# Side-chain swaps in a nanobody against a DUF4296 domain-containing protein

The surface this nanobody covered was a largely helical patch on a DUF4296 domain-containing protein from Chitinophagaceae, where aromatic and aliphatic side chains sat beside lysines and arginines. Every structure and outcome here was computed, and nothing was measured at the bench.

Target sequence: MRFLFLSLFFLFSCSGEVPKGVLPPKKMEAVLYDVIRADEWVDFASLQDSTFRKFSKRTALYDSVFRLHSISKDDYRKSMSFYQGRPDLLKEILGSLKAKSDTALKRLNDTTKHL

Starting nanobody: DVQLQESGGGLVQAGGSLRLSCAASGSISDLESTGWWRQAPGKEREFVARIDYFGNPTLADSVKGRFTISIDSAENTLALQMNRLKPEDTAVYYCFAKDDDDYWGQGTQVTVSS

In silico complex, binder last:
Amino acid sequence: MRFLFLSLFFLFSCSGEVPKGVLPPKKMEAVLYDVIRADEWVDFASLQDSTFRKFSKRTALYDSVFRLHSISKDDYRKSMSFYQGRPDLLKEILGSLKAKSDTALKRLNDTTKHL
Amino acid sequence: DVQLQESGGGLVQAGGSLRLSCAASGSISDLESTGWWRQAPGKEREFVARIDYFGNPTLADSVKGRFTISIDSAENTLALQMNRLKPEDTAVYYCFAKDDDDYWGQGTQVTVSS
Repeated sequence: MRFLFLSLFFLFSCSGEVPKGVLPPKKMEAVLYDVIRADEWVDFASLQDSTFRKFSKRTALYDSVFRLHSISKDDYRKSMSFYQGRPDLLKEILGSLKAKSDTALKRLNDTTKHL
Repeated sequence: DVQLQESGGGLVQAGGSLRLSCAASGSISDLESTGWWRQAPGKEREFVARIDYFGNPTLADSVKGRFTISIDSAENTLALQMNRLKPEDTAVYYCFAKDDDDYWGQGTQVTVSS
């Protein structure tokens, strides 16, 4: 009786917070980070060359991000839909992205001396 | 060019439901956005709903809670599920797509009788 109770509780605790077909929070965070950086790269490139204002240039980068993470566009869209319905989880992901972005900017400033 | 073809329009009683579909010649999920606009007789064309490249929907205030927009990537179609229809929803509904240019369907008539 005690061990059956622990098994049932363990199943609910170990499944995580996301349904099947949704990227787990850590994976979603990693994908979002690279999507945001792709947007930043396109925006910067468009200041140098106006042909980068075409949406097809932006989607080419997004497709590369999805391939890098071994996910489909549909995997990303389903996951985003789930997290938009879970503002508690989305807030944690966005907070972690901001901390990563601030750290990445500082690292770029520090590493320029190496090259 | 993106070619768009609407289907699913028709006559429905107030309180009823109707589902519109839009087939696209190119990959619909690769578009910057895709959605629906409508035009009632004697009125300007008005925004109804859209989905962006990442799947984020936006709906007009007048249809929130009643209409749902979705993409079926496998069938390459855009859908508008219209529930609790009202006579004021009577209009020609146009499928809309955007990438570098704007593309419009021919429209499908939706008529809601009281």

Numbering runs sequentially along each chain and follows no antibody scheme. At the start, binder D30 and E32 in CDR1 met target K73 and F55, respectively. CDR2 supplied Y53, F54 and N56, while D100 in CDR3 reached target K54 and F55. Each mutant was compared with the working design, the highest-ranked sequence up to that point.

## G55L

Binder G55, in CDR2, only grazed target R77. Leucine was predicted to be neutral and was not kept. It packed on R77 and made a backbone hydrogen bond to it, but binder F54 lost target V35 and Y62, and binder D100 lost its hydrogen bond. The gains and losses may have cancelled.

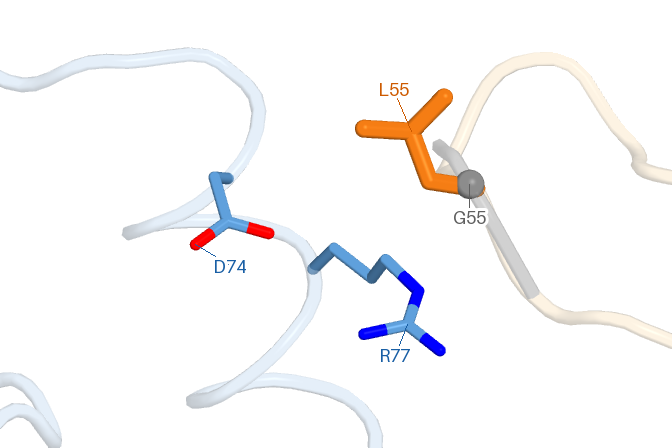
G55L near target D74 and R77, with the old binder overlaid on the new pose; close-ups show the old side chain in gray, the new in orange and target residues in blue. These views use one predicted model apiece and draw its polar contacts as dashes; a bond that most other predictions lack is treated as absent in the text.

## Y53E

Binder Y53 lay against target F55, T59, Y62 and K73, with a backbone hydrogen bond to R77. Glutamate was predicted to be severely damaging. No reliable pose emerged, suggesting that a charge complementary to the nearby lysine could not replace the ring's broad packing surface.

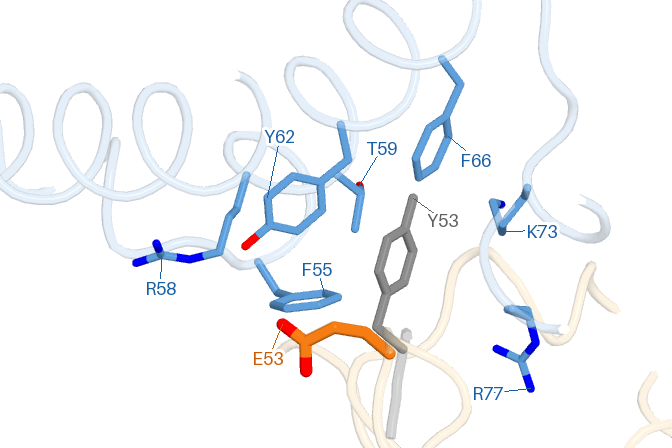
Y53E overlaid on the earlier pose, with target residues including F55, T59, Y62 and K73.

## L31Y

In CDR1, binder L31 made only glancing contact with target F55. The tyrosine mutant ranked about the same, so leucine stayed. The ring scarcely reached F55 either, probably because this position sat at the fringe of the interface.

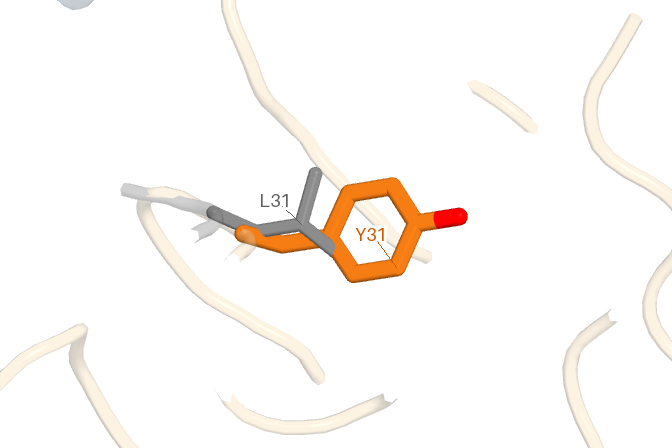
L31Y, with no target residue close enough to draw.

## F54Y

Binder F54 nestled among target V35, Y62 and Y76. Adding a hydroxyl was predicted to diminish binding, and the mutant could not be placed with confidence. This hydrophobic pocket may have offered neither room nor a suitable partner for a polar tip.

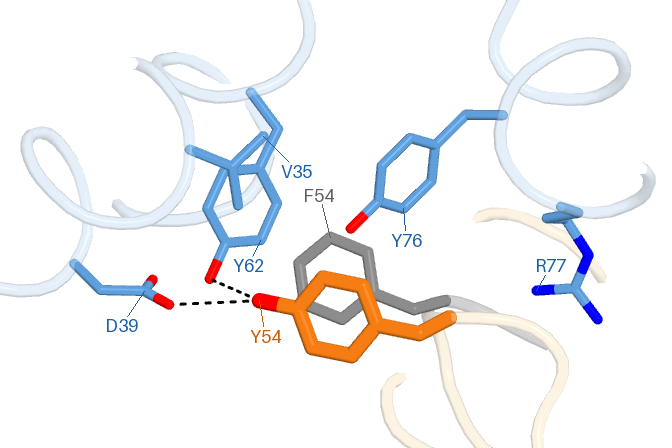
F54Y with target V35, D39, Y62, Y76 and R77.

## E32L

Binder E32 rested on target F55. Leucine underperformed in silico and left the pose uncertain. A greasy side chain might seem a natural match for phenylalanine, so the starting contact did not explain the result.

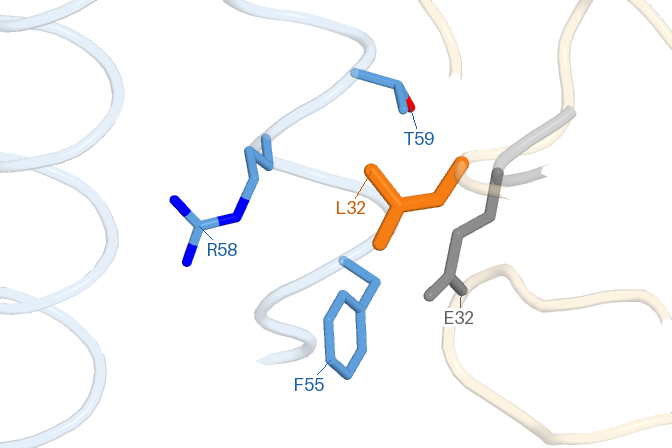
E32L with target F55, R58 and T59.

## Y53N

This swap put a small amide in place of the binder ring spanning target F55, T59, Y62 and K73. The mutant ranked far lower, with no dependable pose. Asparagine is uncharged, which pointed to lost packing as a problem shared with glutamate.

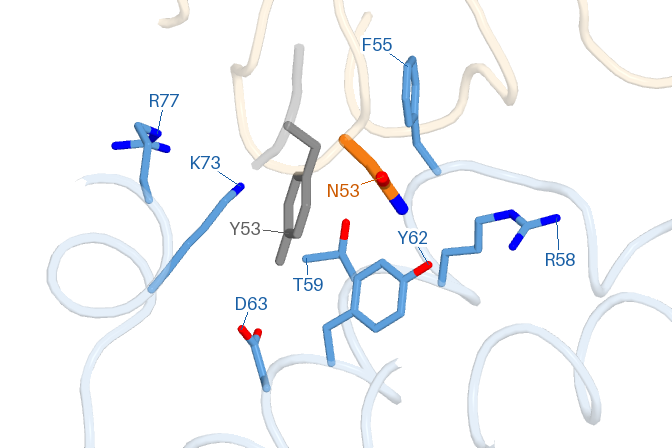
Y53N with target residues including F55, T59, Y62 and K73.

## F54H

Histidine replaced the binder phenyl ring held by target V35, Y62 and Y76. It was predicted to be deleterious, and the binding arrangement became unclear. A smaller, more polar ring presumably suited the pocket less well.

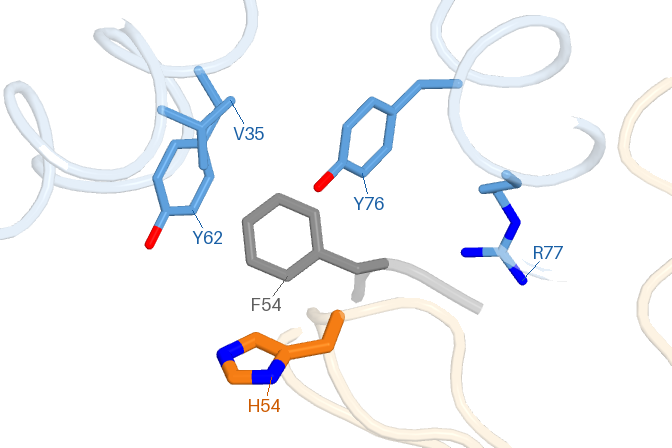
F54H overlaid on the earlier pose, with target V35, Y62, Y76 and R77.

## Y53D

Aspartate took over from binder Y53, which had packed along target F55, T59, Y62 and K73. It was predicted to diminish binding sharply. No convincing pose was found, and a short acid seemed poorly equipped to cover that surface.

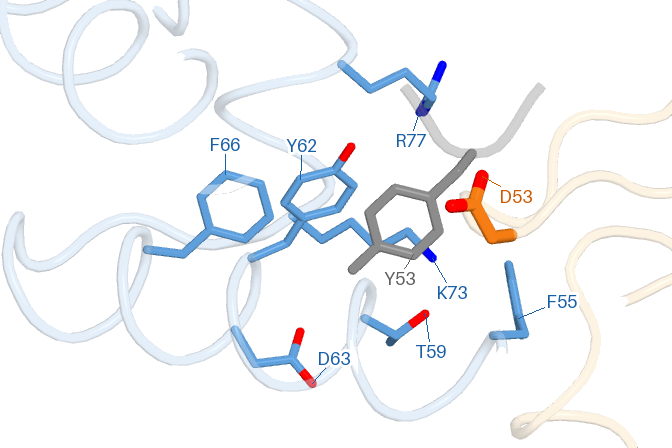
Y53D with target residues including T59, Y62, D63 and K73.

## E32R

This swap reversed the charge of binder E32, the neighbor of target F55. The mutant ranked lower and lacked a trustworthy pose. Repulsion from the basic target surface was plausible, although that could not account for leucine's result.

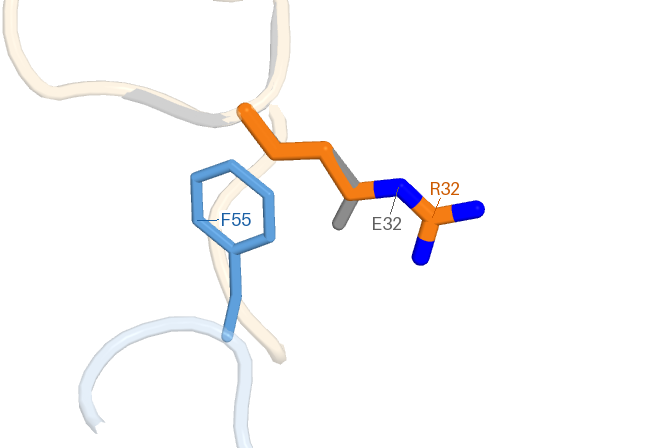
E32R overlaid on the earlier pose, beside target F55.

## E32D

Shortening binder E32 kept its charge while trimming the chain that lay on target F55. Aspartate was predicted to be damaging, with the pose again unresolved. Together, the swaps here suggested that both glutamate's reach and its acidic tip mattered.

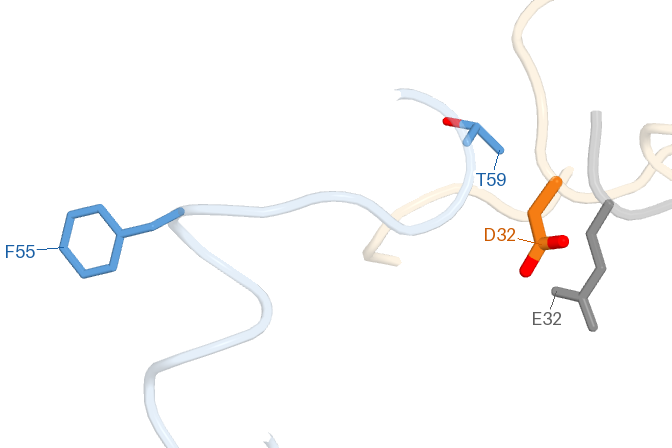
E32D with target F55 and T59.

## Y53G

Glycine removed the binder side chain that touched target F55, T59, Y62 and K73. It underperformed in silico, though less severely than the earlier swaps here, and gave no credible pose. Losing the ring was apparently costly, and putting a polar group in its place may have added a further penalty.

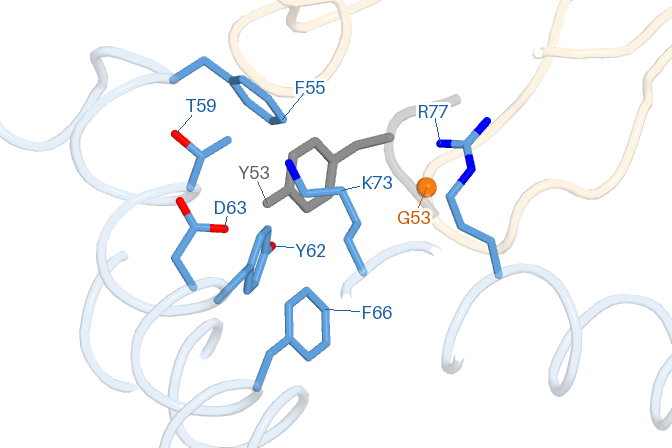
Y53G overlaid on the earlier pose, with target residues including F55, T59, Y62 and K73.

## D100W

Binder D100 packed on target K54 and hydrogen-bonded to the backbone of F55. Tryptophan was predicted to boost binding, and this mutant became the working design. W100 packed on target V42, S46, F52 and R53 and hydrogen-bonded to the backbone of S56. An indole offers a wide nonpolar face plus a hydrogen-bond donor, which likely suited this mixed patch.

The pose also shifted. Binder E32 left target F55 for packing and a salt bridge with R58, and binder Y53 also let go of F55. Binder D30 traded its salt bridge with target K73 for a backbone hydrogen bond to T59. Some of the benefit may have come from this rearrangement.

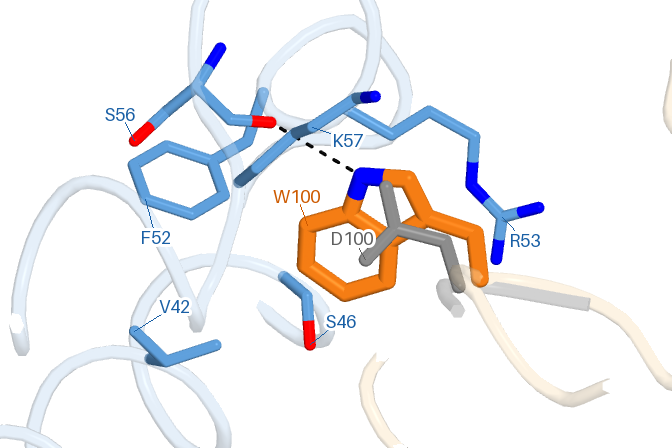
D100W with target V42, S46, F52, R53, S56 and K57, the old binder overlaid on the new pose.

## D102G

Binder D102, in CDR3, had no persistent contact with the target. Glycine was predicted to be advantageous and was carried forward alongside W100. It made no steady contact either, so the interface offered no direct explanation. Altered loop flexibility or less charge crowding in this acidic loop were possibilities.

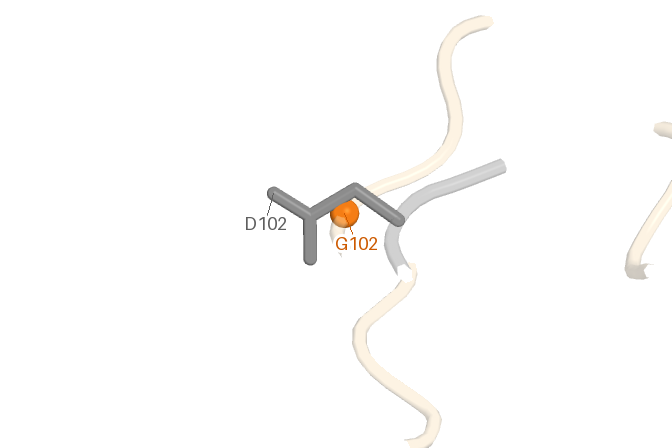
D102G, with no target residue near enough to be shown.

## F54W

In the working design, binder F54 touched target V35, Y62, F66 and Y76. The tryptophan mutant ranked far lower. It kept the same partners, while binder D30 came close to the like-charged target D63. That repulsion may have contributed, and the larger ring may have fitted the pocket awkwardly.

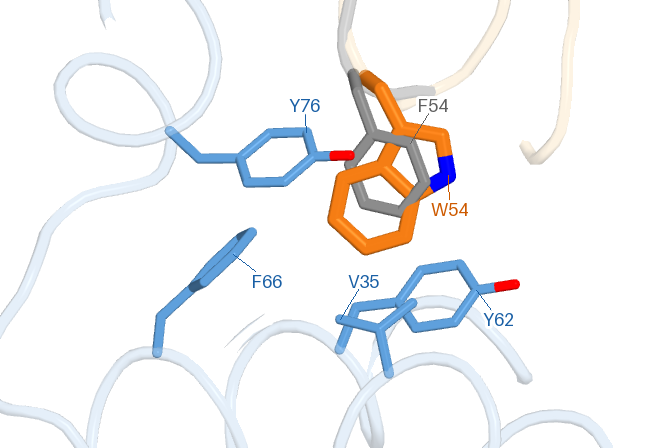
F54W with target V35, Y62, F66 and Y76.

## N56I

Binder N56 had initially hydrogen-bonded to target Q84, but by now only brushed it and M80. Isoleucine outperformed it in silico and joined the working design. I56 packed on M80, although binder D30 lost its backbone hydrogen bond to target T59. Exchanging an underused amide for a hydrophobic contact with methionine probably outweighed that loss.

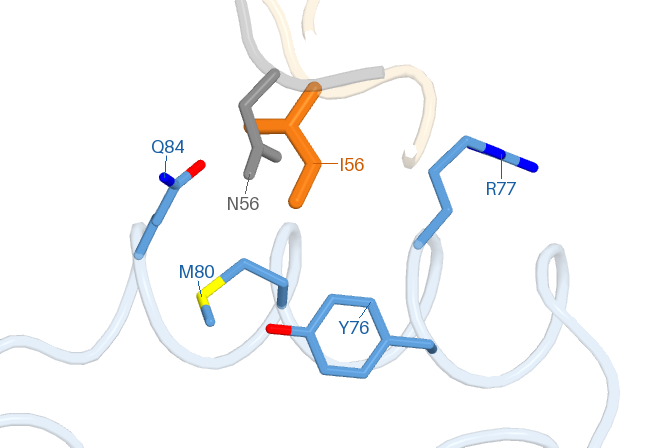
N56I with target Y76, R77, M80 and Q84.

## F54W with I56 present

Binder F54, still among target V35, Y62, F66 and Y76, was swapped to tryptophan in the updated working design. The swap was predicted to be strongly deleterious. The pocket partners stayed the same, but binder E32 lost its salt bridge to target R58, and binder Y53 lost the packing and hydrogen bond it had by then formed with target D63.

New contacts from binder D30 to target K57 and T59, and from binder D99 to the target R58 backbone, evidently did not compensate. The repeated result suggested that the bulkier ring disturbed how the nanobody sat.

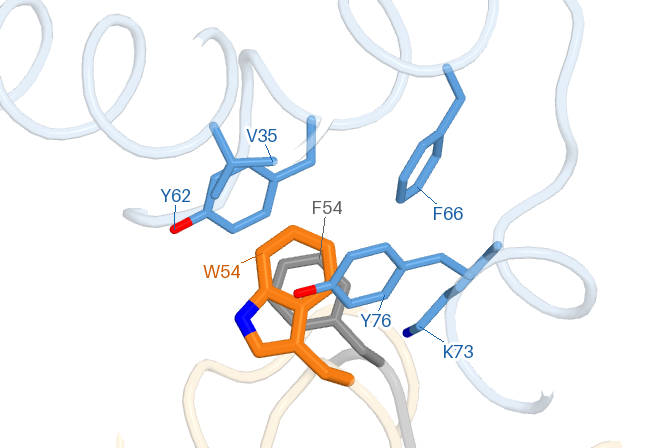
F54W in the I56 background, with target V35, Y62, F66, K73 and Y76.

## Y53F

Binder Y53 now packed on target T59, Y62, D63 and K73, with a hydrogen bond to D63 and a backbone hydrogen bond to K73. Removing its hydroxyl was predicted to diminish binding. Phenylalanine lost D63 but kept the rest, and binder D30 regained its bond to target T59. The hydroxyl therefore seemed to contribute beyond the ring's packing.

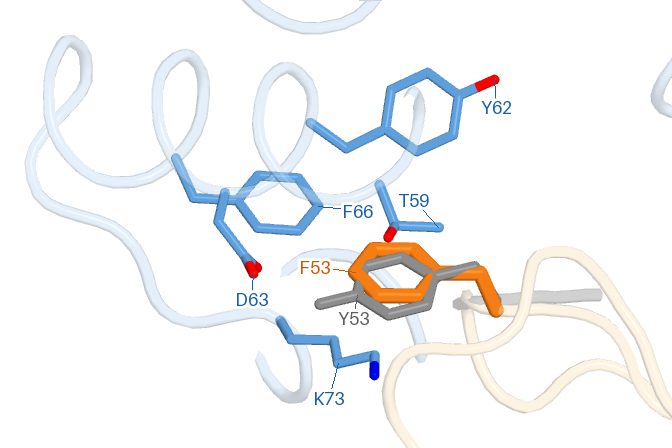
Y53F with target T59, Y62, D63, F66 and K73.

## D99Y

Binder D99, in CDR3, formed a salt bridge with target K57. Tyrosine ranked lower, so aspartate stayed. The ring packed on K57, which was apparently a poor substitute for pairing with its charge.

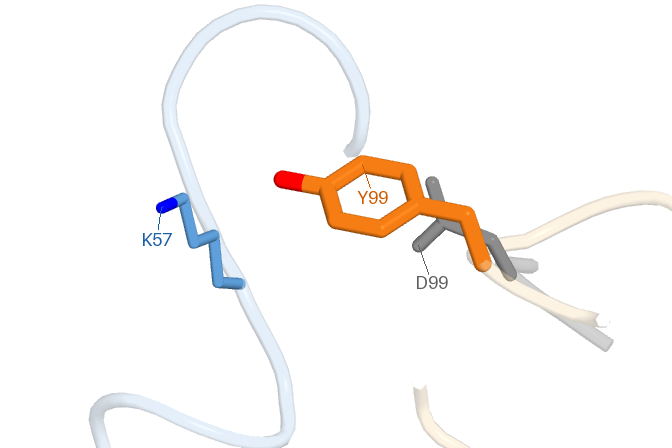
D99Y beside target K57.

## The resulting design

The best design overall carried N56I, D100W and D102G. It ranked far higher than the starting nanobody, and its interface was predicted with confidence.

Final nanobody: DVQLQESGGGLVQAGGSLRLSCAASGSISDLESTGWWRQAPGKEREFVARIDYFGIPTLADSVKGRFTISIDSAENTLALQMNRLKPEDTAVYYCFAKDWDGYWGQGTQVTVSS

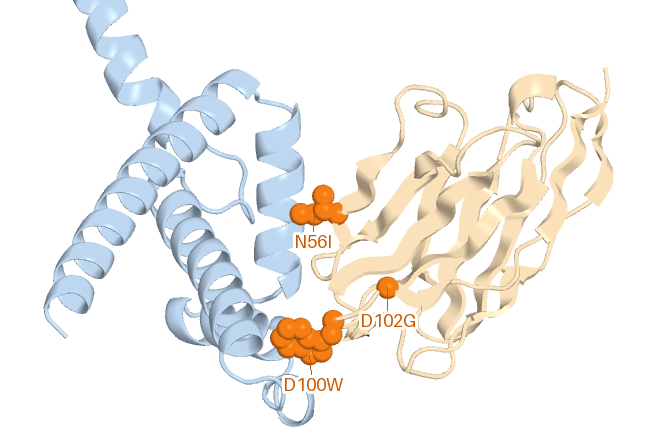
The whole final complex, with the target in pale blue, the binder in pale orange and the side chains that differ from the start as orange spheres.

## What this target wants from a binder

The predictions favored three aromatic anchors, each with its own job. Binder Y53 covered target T59, Y62 and K73 and hydrogen-bonded to D63. Binder F54 occupied the pocket of target V35, Y62, F66 and Y76. Binder W100 spanned target V42, S46, F52 and R53. Beside them, an aliphatic residue at binder position 56 suited target M80.

Around these anchors, the models paired acids with the target's basic residues: binder E32 with R58, D99 with K57 and D101 with R53, although D101 was never varied. Glycine was preferred to aspartate at binder position 102, away from direct contact, while the swaps at 31 and 55 made little difference.

The predictions argued against removing the ring or hydroxyl of binder Y53, making F54 larger or more polar, shortening E32 or changing its charge, and trading the D99 salt bridge for aromatic packing.